# A nanobody against the 5'/3'-nucleotidase SurE

The starting design is a 121-residue nanobody (VHH) that sits across a helical patch and nearby loops of SurE, a 5'/3'-nucleotidase from Gammaproteobacteria. The target sequence may cover only part of the protein. Every structure here is computed, and every binding outcome is inferred from those structures, with nothing measured.

Target: MRILLTNDDGYHAPGLKVLEAIAATISDDVWIVAPADEQSGAGHSLTLSRPIRVRNHGDKRYAVAGTPTDAVMMALAKIMKGTPPDLILSGVNRGANLA

Starting design: QVQLVESGGRLVQTGGSLRLSCAASGDVDSIDVVGWFRQAPGKEREFVAAIVLGTGFAYYADSVAGRFTISRDNAKNTVALQMNSLKPEDTAIYYCAADASKGLYIDLDYWGQGTQVTVSS

The two are predicted to dock like this:
């Protein structure tokens, strides 16, 4: 079972590591594609004004320069082209909502 | 090497429905993402909907979610935008755009010439 992990809080958010650990209990084919930085206030819109780019961190981990929607679109359209995920899991927002 | 032509724009009444088509030609196998955008007079072009052709995954702007549906017809190399419950604020020129980039990026380099949609009150 191929799993795609993403979130709103960004690639470096601690919650994404927790989500990865959980996904690893049910699959050995886990991909991480998440926004490069926190986008909790940006909404879920596709970026229109420039190319959407990605940094490959290896081990099926990618950080996307854009919104959470940009990250999912990049994952499905490019990174995982031809081998789409069976399941997409979105992590919860980290700590920023506690302010 | 990709050409896009929109069709289907016309005058409709508030509450009506309309179906737009985006026909692709040229290097159509390279197209990964198709999007619909719109521009009303005096306003900036805004995102409406997008589809990943390989999966059928679709995403919508909040202003149209639940009213518009983007879909692909593989047999015709077309992408359609079904617009229901139309409002006067949906009046705009509608453009389709495509990403056919080969690298790990999405870049909407190809644009059609647009089709006018007018929703009367």
């Amino acid at each position: 079972m191929r799993i795609l992990l993403t979130n709103d809080d960004g690639y470096h958010a601690p919650g994404l590591k927790v989500l990865e650990a959980i996904a690893a209990t049910i699959s050995d084919d886990v991909w991480i594609v998440a926004p490069a930085d926190e986008q909790s206030g940006a909404g879920h819109s596709l970026t229109l004004s420039r190319p959407i780019r990605v940094r490959n961190h290896g081990d099926k981990r990618y950080a996307v320069a854009g919104t959470p929607t940009d990250a999912v679109m990049m994952a499905l359209a490019k990174i995982m082209k031809g081998t789409p995920p069976d399941l997409i899991l979105s992590g919860v927002n980290r700590g920023a909502n506690l302010a | 090497q990709v050409q896009l032509v929109e069709s289907g724009g016309r005058l409709v009444q508030t509450g009506g429905s309309l179906r737009l088509s985006c026909a692709a030609s040229g290097d159509v196998d390279s197209i990964d993402v198709v999007g619909w955008f719109r521009q009303a007079p005096g306003k900036e072009r805004e995102f409406v909907a997008a589809i990943v052709l390989g999966t059928g995954f679709a995403y919508y702007a909040d202003s149209v979610a639940g009213r518009f549906t983007i879909s692909r017809d593989n047999a015709k190399n077309t992408v359609a935008l079904q617009m229901n419950s139309l409002k006067p604020e949906d009046t705009a020129i509608y453009y389709c755009a495509a990403d056919a980039s080969k690298g790990l990026y999405i870049d909407l380099d190809y644009w059609g010439q647009g089709t006018q949609v007018t929703v009367s009150s």

Residues are numbered sequentially along each chain, not by an antibody scheme. The binder's CDR2 residues V52 and F57, with V33 from CDR1, cover a hydrophobic helix face formed by the target's V72, M73, L76 and A77. Binder D32 and D99 pair with target lysines, while CDR3 residues L104 to D107 run alongside the target's P51 to V54. Framework residues F37 and F47 meet target L48.

Each design applies one or more swaps to the current lead, initially the starting design, and is compared with it.

## D32Y

Were the binder to take on D32Y, the predicted result would be a large loss of binding. In CDR1, D32 forms salt bridges with the target's K78 and K81. Tyrosine still lies against both lysines but has no negative charge to offer them, which probably explains the drop. A new backbone hydrogen bond from binder Y105 to target K78 does not compensate.

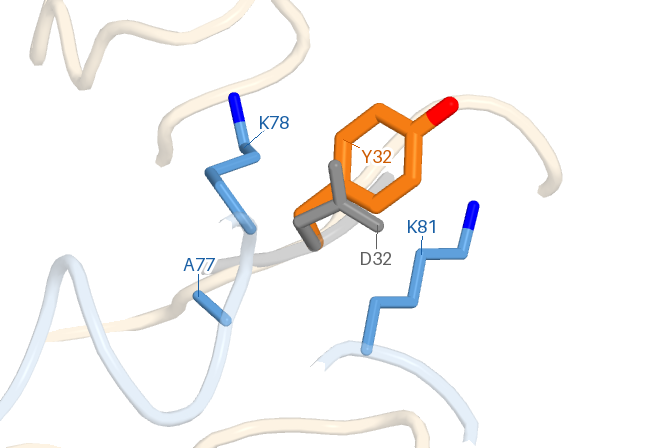
D32Y beside target A77, K78 and K81, with the old side chain gray, the new one orange and the target's residues blue. Here and below, any dashes link polar atoms that lie close in one sampled model; the discussion ignores those that don't recur across predictions.

## D99E

With D99E, predicted binding goes down. This CDR3 position makes a salt bridge to target K78 with either acid, and binder Y59 even gains contacts with target V72 and M73. The contacts do not explain the loss, though the longer glutamate may fit the space less comfortably.

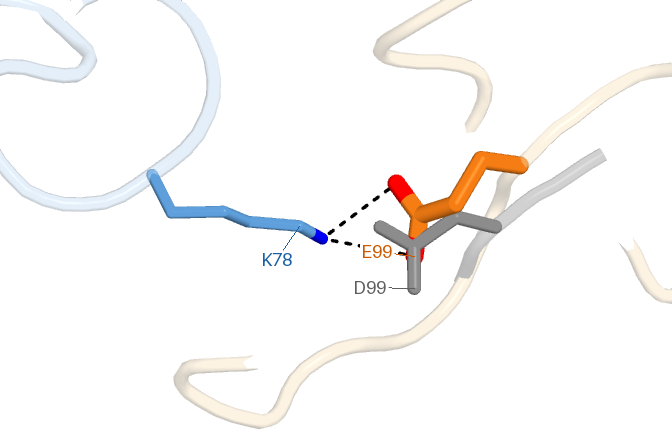
D99E shown with target K78.

## I106L

From what the model says, I106L likely has little effect on binding. Both CDR3 side chains nestle against target I52, M73 and M74, and the backbone hydrogen bond to I52 persists. Leucine gives up packing on target K78, while binder Y105 gains target P51 and binder F47 leaves target L48. The site seems to accept either branching pattern, and the lead keeps I106.

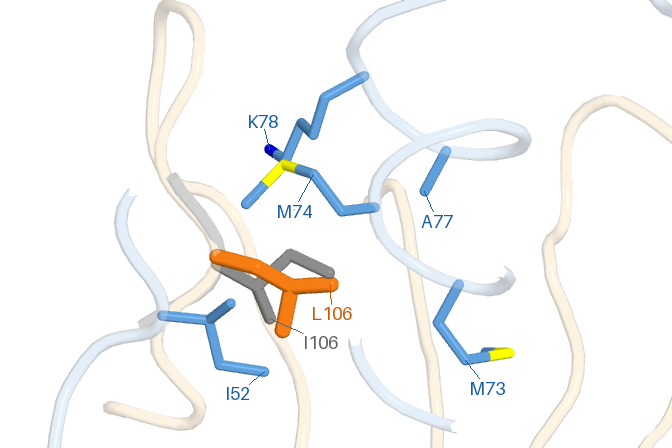
I106L among target I52, M73, M74, A77 and K78.

## F57W

Carrying F57W, the modelled complex appears more stable than the current lead. Both rings rest on the target's V72, M73 and L76. Since the partners are unchanged, the gain plausibly comes from the larger indole covering this hydrophobic helix face more fully. This design becomes the current lead.

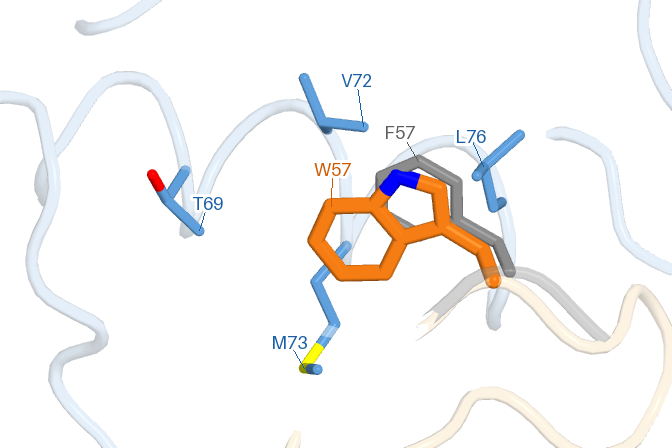
F57W with target T69, V72, M73 and L76.

## Y105L

Swapping in Y105L would leave predicted binding about the same. In the current lead, this CDR3 tyrosine only grazes target I52, M74 and K78. With leucine, the backbone makes a hydrogen bond to K78, to no clear benefit. The aromatic ring appears dispensable, but the swap is not carried forward.

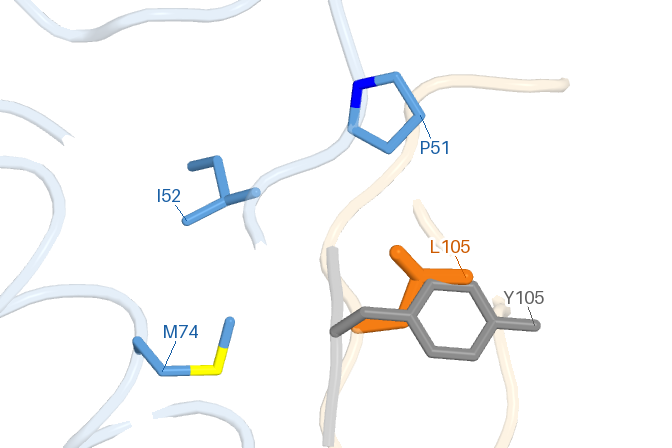
Y105L near target P51, I52 and M74.

## V33L

For V33L, computed binding falls. Valine and leucine both touch target M73 from CDR1, but the surroundings shift. Binder Y59 loses its hydrogen bond to the backbone of target H44 and meets M73, binder W57 reaches target I88, and binder D62 bonds to H44. One reading is that the extra bulk nudges the nanobody into a poorer fit.

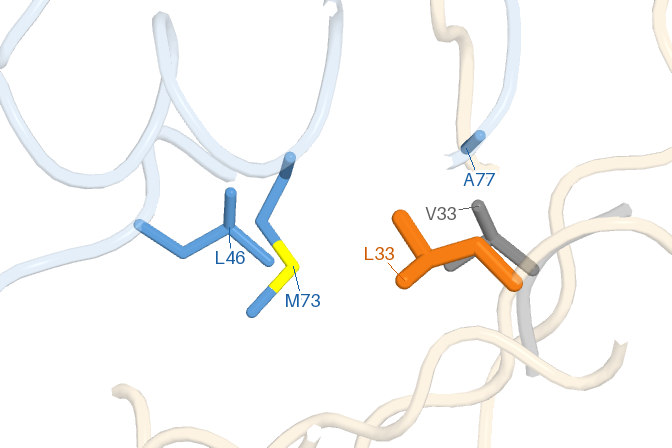
V33L with target L46, M73 and A77.

## T55N/L104S

The model suggests that T55N/L104S greatly diminishes binding. At CDR2 position 55, threonine and asparagine both just skim target L76 and P84. In CDR3, L104 lies against target V54, K78 and I79, and the small, polar serine gives up that packing, although binder Y105 picks up target R53. The lost hydrophobic contact is the likelier cause, but neither swap is tested alone.

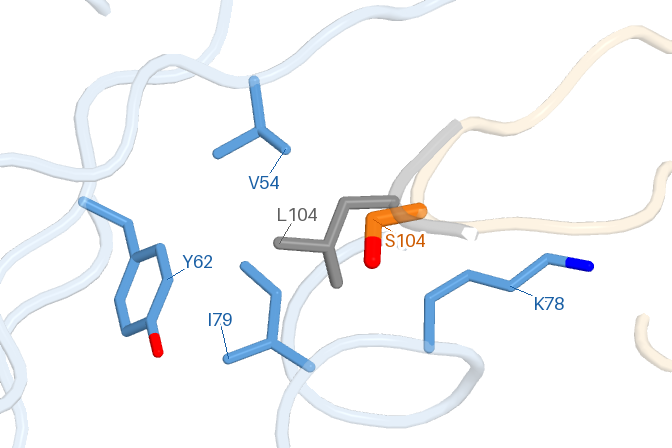
L104S with target V54, Y62, K78 and I79.

## T55V

With T55V, the predicted complex appears about as stable as the current lead. Replacing threonine's hydroxyl with a methyl turns a glancing approach to target L76 and P84 into real packing. Meanwhile, binder L104 slips off target V54. The two effects may cancel, or position 55 may contribute little, and T55 stays.

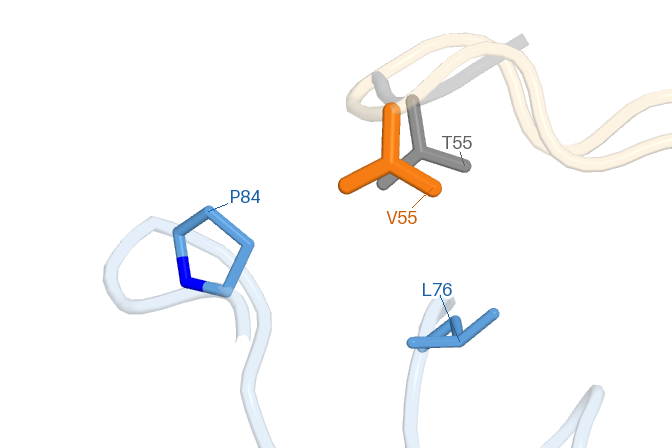
T55V beside target L76 and P84.

## D99Q

Were the binder to adopt D99Q, the expected result would be far weaker binding. The neutral amide cannot form the salt bridge to target K78 and hardly reaches it. Binder D32 also stops packing against K78, and binder I106 against target I52. Glutamine fares worse than the similarly sized glutamate, suggesting that charge matters here as well as length.

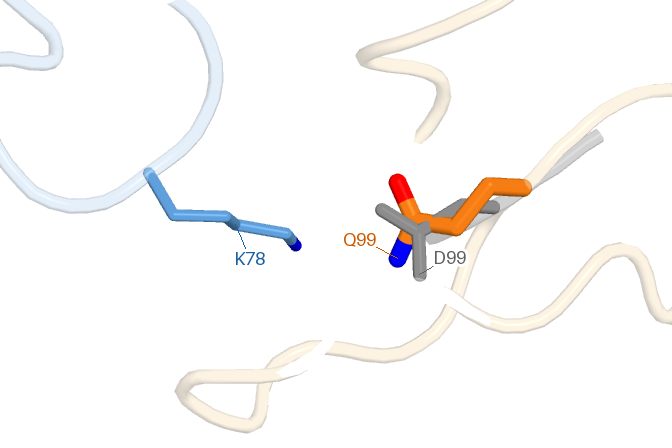
D99Q shown with target K78.

## A50I/T55V

Under A50I/T55V, predicted binding stays put. The small A50 in CDR2 only brushes target L46, L48 and M73, whereas isoleucine packs against L46. V55 again settles on target L76 and P84. However, binder V33 and V52 lose target M73, and binder I106 loses target I52. The swaps seem to trade existing contacts for new ones, and neither is kept.

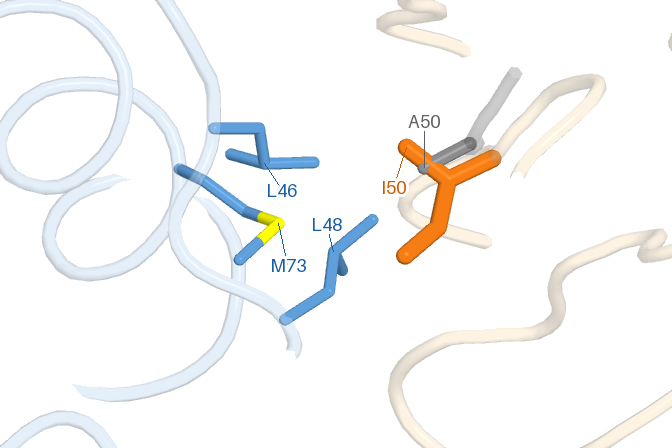
A50I with target L46, L48 and M73.

## D32T/I106W

According to the model, D32T/I106W likely diminishes binding. Threonine still touches target K78 but forms no salt bridge with either lysine. W106 keeps the backbone hydrogen bond to target I52 and the packing on I52, M73 and M74, leaving K78 and extending to L46 and D70. Binder S101 adds a hydrogen bond to K78. The missing charge could account for the drop, as with D32Y, so tryptophan's own effect is unresolved.

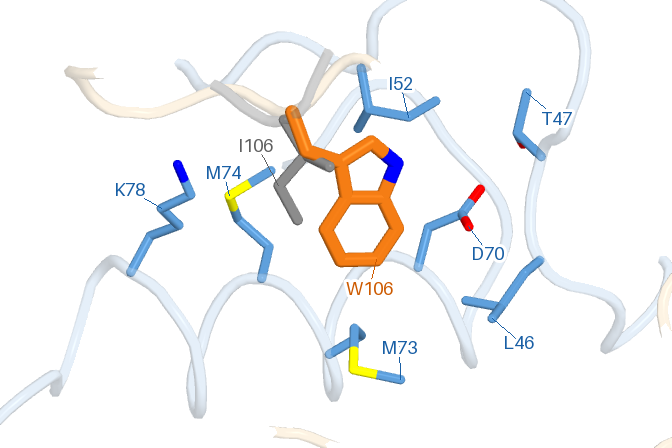
I106W among target L46, T47, I52, D70, M73, M74 and K78.

## G103S

Carrying G103S, the complex is computed to be about as stable as the current lead. Glycine and serine alike make only faint contact with target K78. CDR3 apparently tolerates a small side chain here but gains nothing from it, so G103 remains.

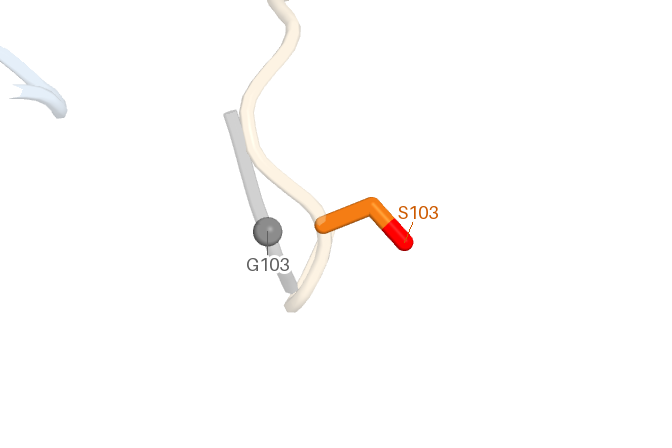
G103S, with no target residue close enough to be drawn.

## Y59T

Introducing Y59T would bring a predicted improvement in binding. In CDR2, Y59 hydrogen-bonds to the backbone of target H44 and lies against H44, S45, L46 and T69. Threonine retains only L46 and T69, so the contacts alone do not explain the gain. A compact side chain may let the rest of the surface seat better. This design becomes the current lead.

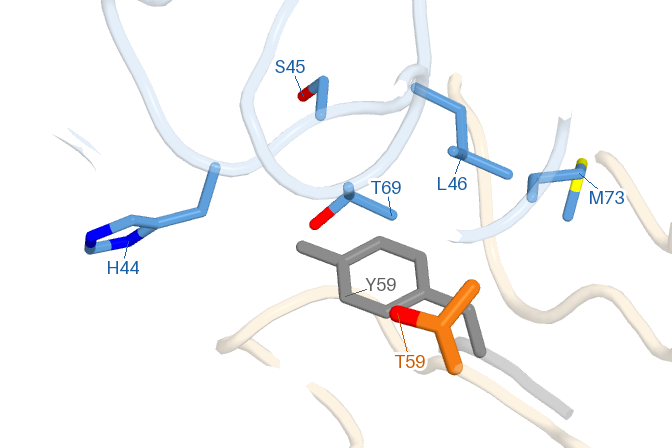
Y59T with target H44, S45, L46, T69 and M73.

## Y105V/D107N

With Y105V/D107N, predicted binding goes up. Where tyrosine only grazes the target, V105 packs against target R53. N107 rests on target P51 just as aspartate does, but without the negative charge. Better packing at 105, a neutral side chain at 107, or both could be responsible. The pair is carried forward together as the current lead.

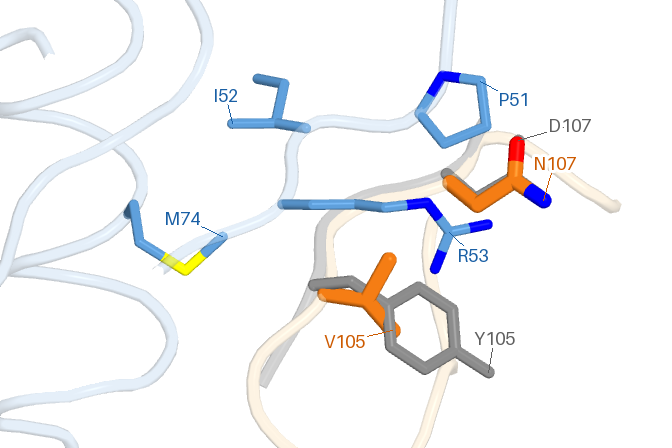
Y105V/D107N alongside target P51, I52, R53 and M74.

## V105D

From the modelling, V105D likely weakens binding. Aspartate loses valine's packing against target R53 and forms no salt bridge with that arginine, making only marginal contact with target I52, M74 and K78. The position seems better suited to a nonpolar side chain than to an unpaired charge.

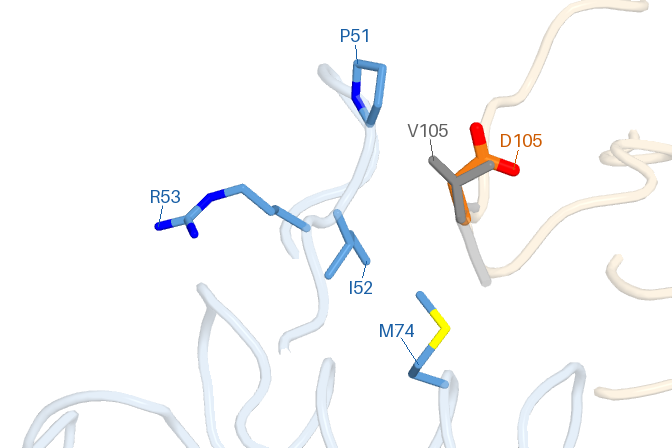
V105D near target P51, I52, R53 and M74.

## D99S/V105P

Bearing D99S/V105P, the predicted complex appears far less stable than the current lead. The model cannot place this binder with confidence, so no new contacts can be read. Serine lacks the charge that pairs D99 with target K78. Proline replaces the valine that meets target R53 and could distort the backbone next to binder I106. Either swap might be enough to unsettle CDR3.

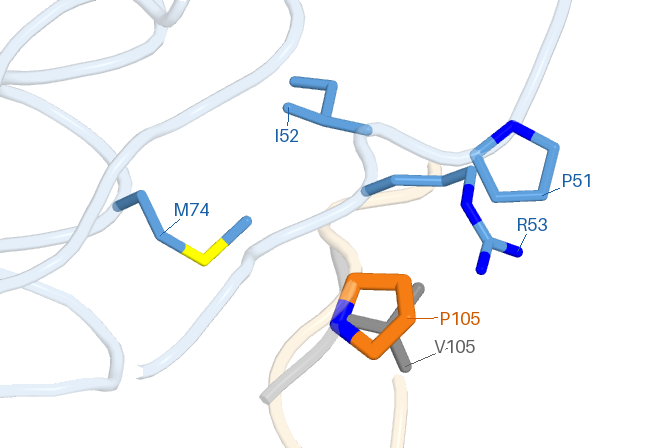
V105P shown with target P51, I52, R53 and M74.

## D32E/T59N

Were the binder to take on D32E/T59N, predicted binding would decline. E32 lies against both target lysines but keeps a salt bridge only with K81. N59 adds a hydrogen bond to target T69 while still packing against it, and the backbone of binder V105 bonds to target K78. Losing the charge pairing with K78 is a plausible cause, although a cost from N59 cannot be excluded.

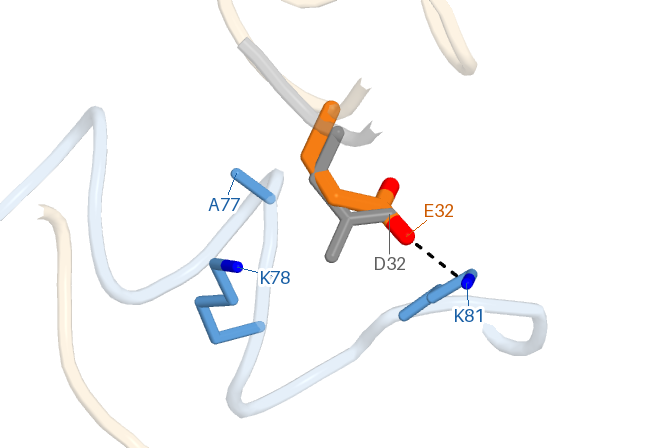
D32E beside target A77, K78 and K81.

## A50S

For A50S, computed binding holds steady. Alanine sits at the edge of contact with target L48 and M73, and serine just brushes M73. The hydroxyl finds no partner on the target, and the lead keeps A50.

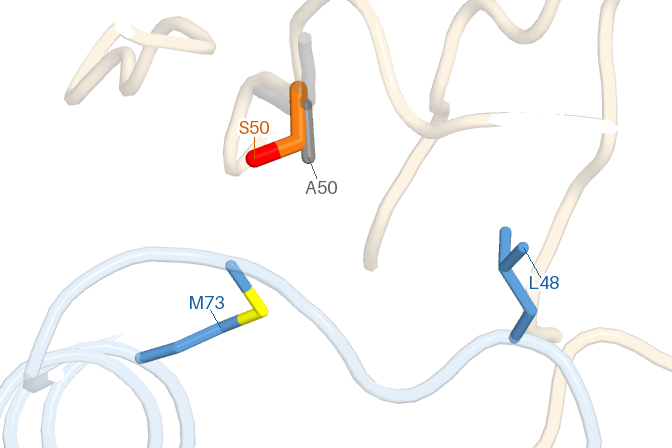
A50S with target L48 and M73.

## D32L

The model indicates that D32L likely reduces binding. Leucine lies against target K78 and K81 but cannot form salt bridges, and a new backbone hydrogen bond from binder V105 to K78 does not make up for them. As with tyrosine, touching the lysines seems a poor substitute for pairing with their charges.

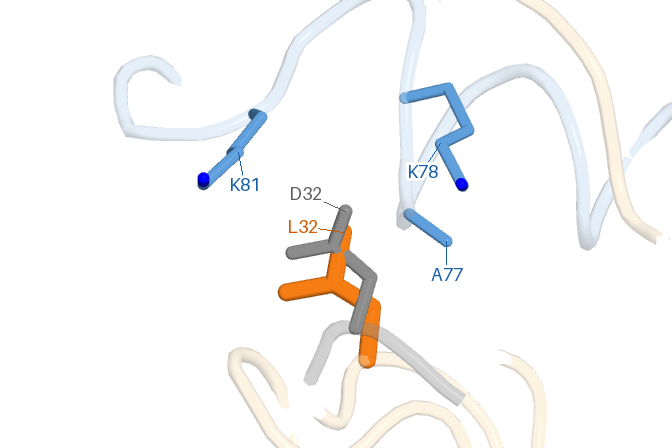
D32L beside target A77, K78 and K81.

## F57W/Y59T/Y105V/D107N

The best design overall carries F57W/Y59T/Y105V/D107N. It is predicted to bind far better than the starting design, and its interface is modelled with confidence.

Final design: QVQLVESGGRLVQTGGSLRLSCAASGDVDSIDVVGWFRQAPGKEREFVAAIVLGTGWATYADSVAGRFTISRDNAKNTVALQMNSLKPEDTAIYYCAADASKGLVINLDYWGQGTQVTVSS

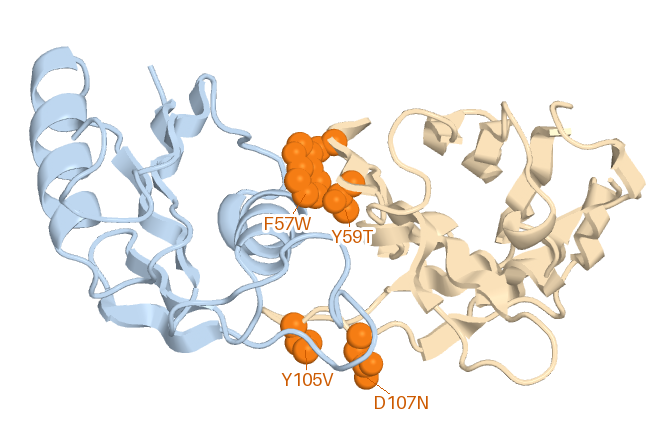
The whole final complex, with the target pale blue, the binder pale orange and the side chains that differ from the start as orange spheres.

## What this target wants from a binder

The predictions favor short acidic side chains around the target's lysines. Binder D32 pairs with K78 and K81, and D99 with K78, which also hydrogen-bonds to the backbone of binder S101. Every design that replaces either aspartate is predicted to bind worse, even with glutamate.

On the target's V72, M73 and L76 helix face, they favor a large aromatic at binder position 57, flanked by compact residues: valine at 33 against target M73 and threonine at 59 against target T69.

Along CDR3, the favored pattern is mostly aliphatic. Binder L104 covers target V54, K78 and I79, while isoleucine or leucine at 106 meets target I52, M73 and M74 and holds a backbone hydrogen bond to I52. V105 against target R53 and N107 against target P51 are favored as a pair. Binder positions 50, 55 and 103 tolerate some change without predicted gain.

The predictions argue against neutralizing or lengthening D32 and D99, enlarging V33 to leucine, or placing aspartate at 105. Serine at 104 and proline at 105 are suspect, though each is seen only alongside another swap. Extra contacts alone are a poor guide on this surface, where charge pairing and fit appear to count for more.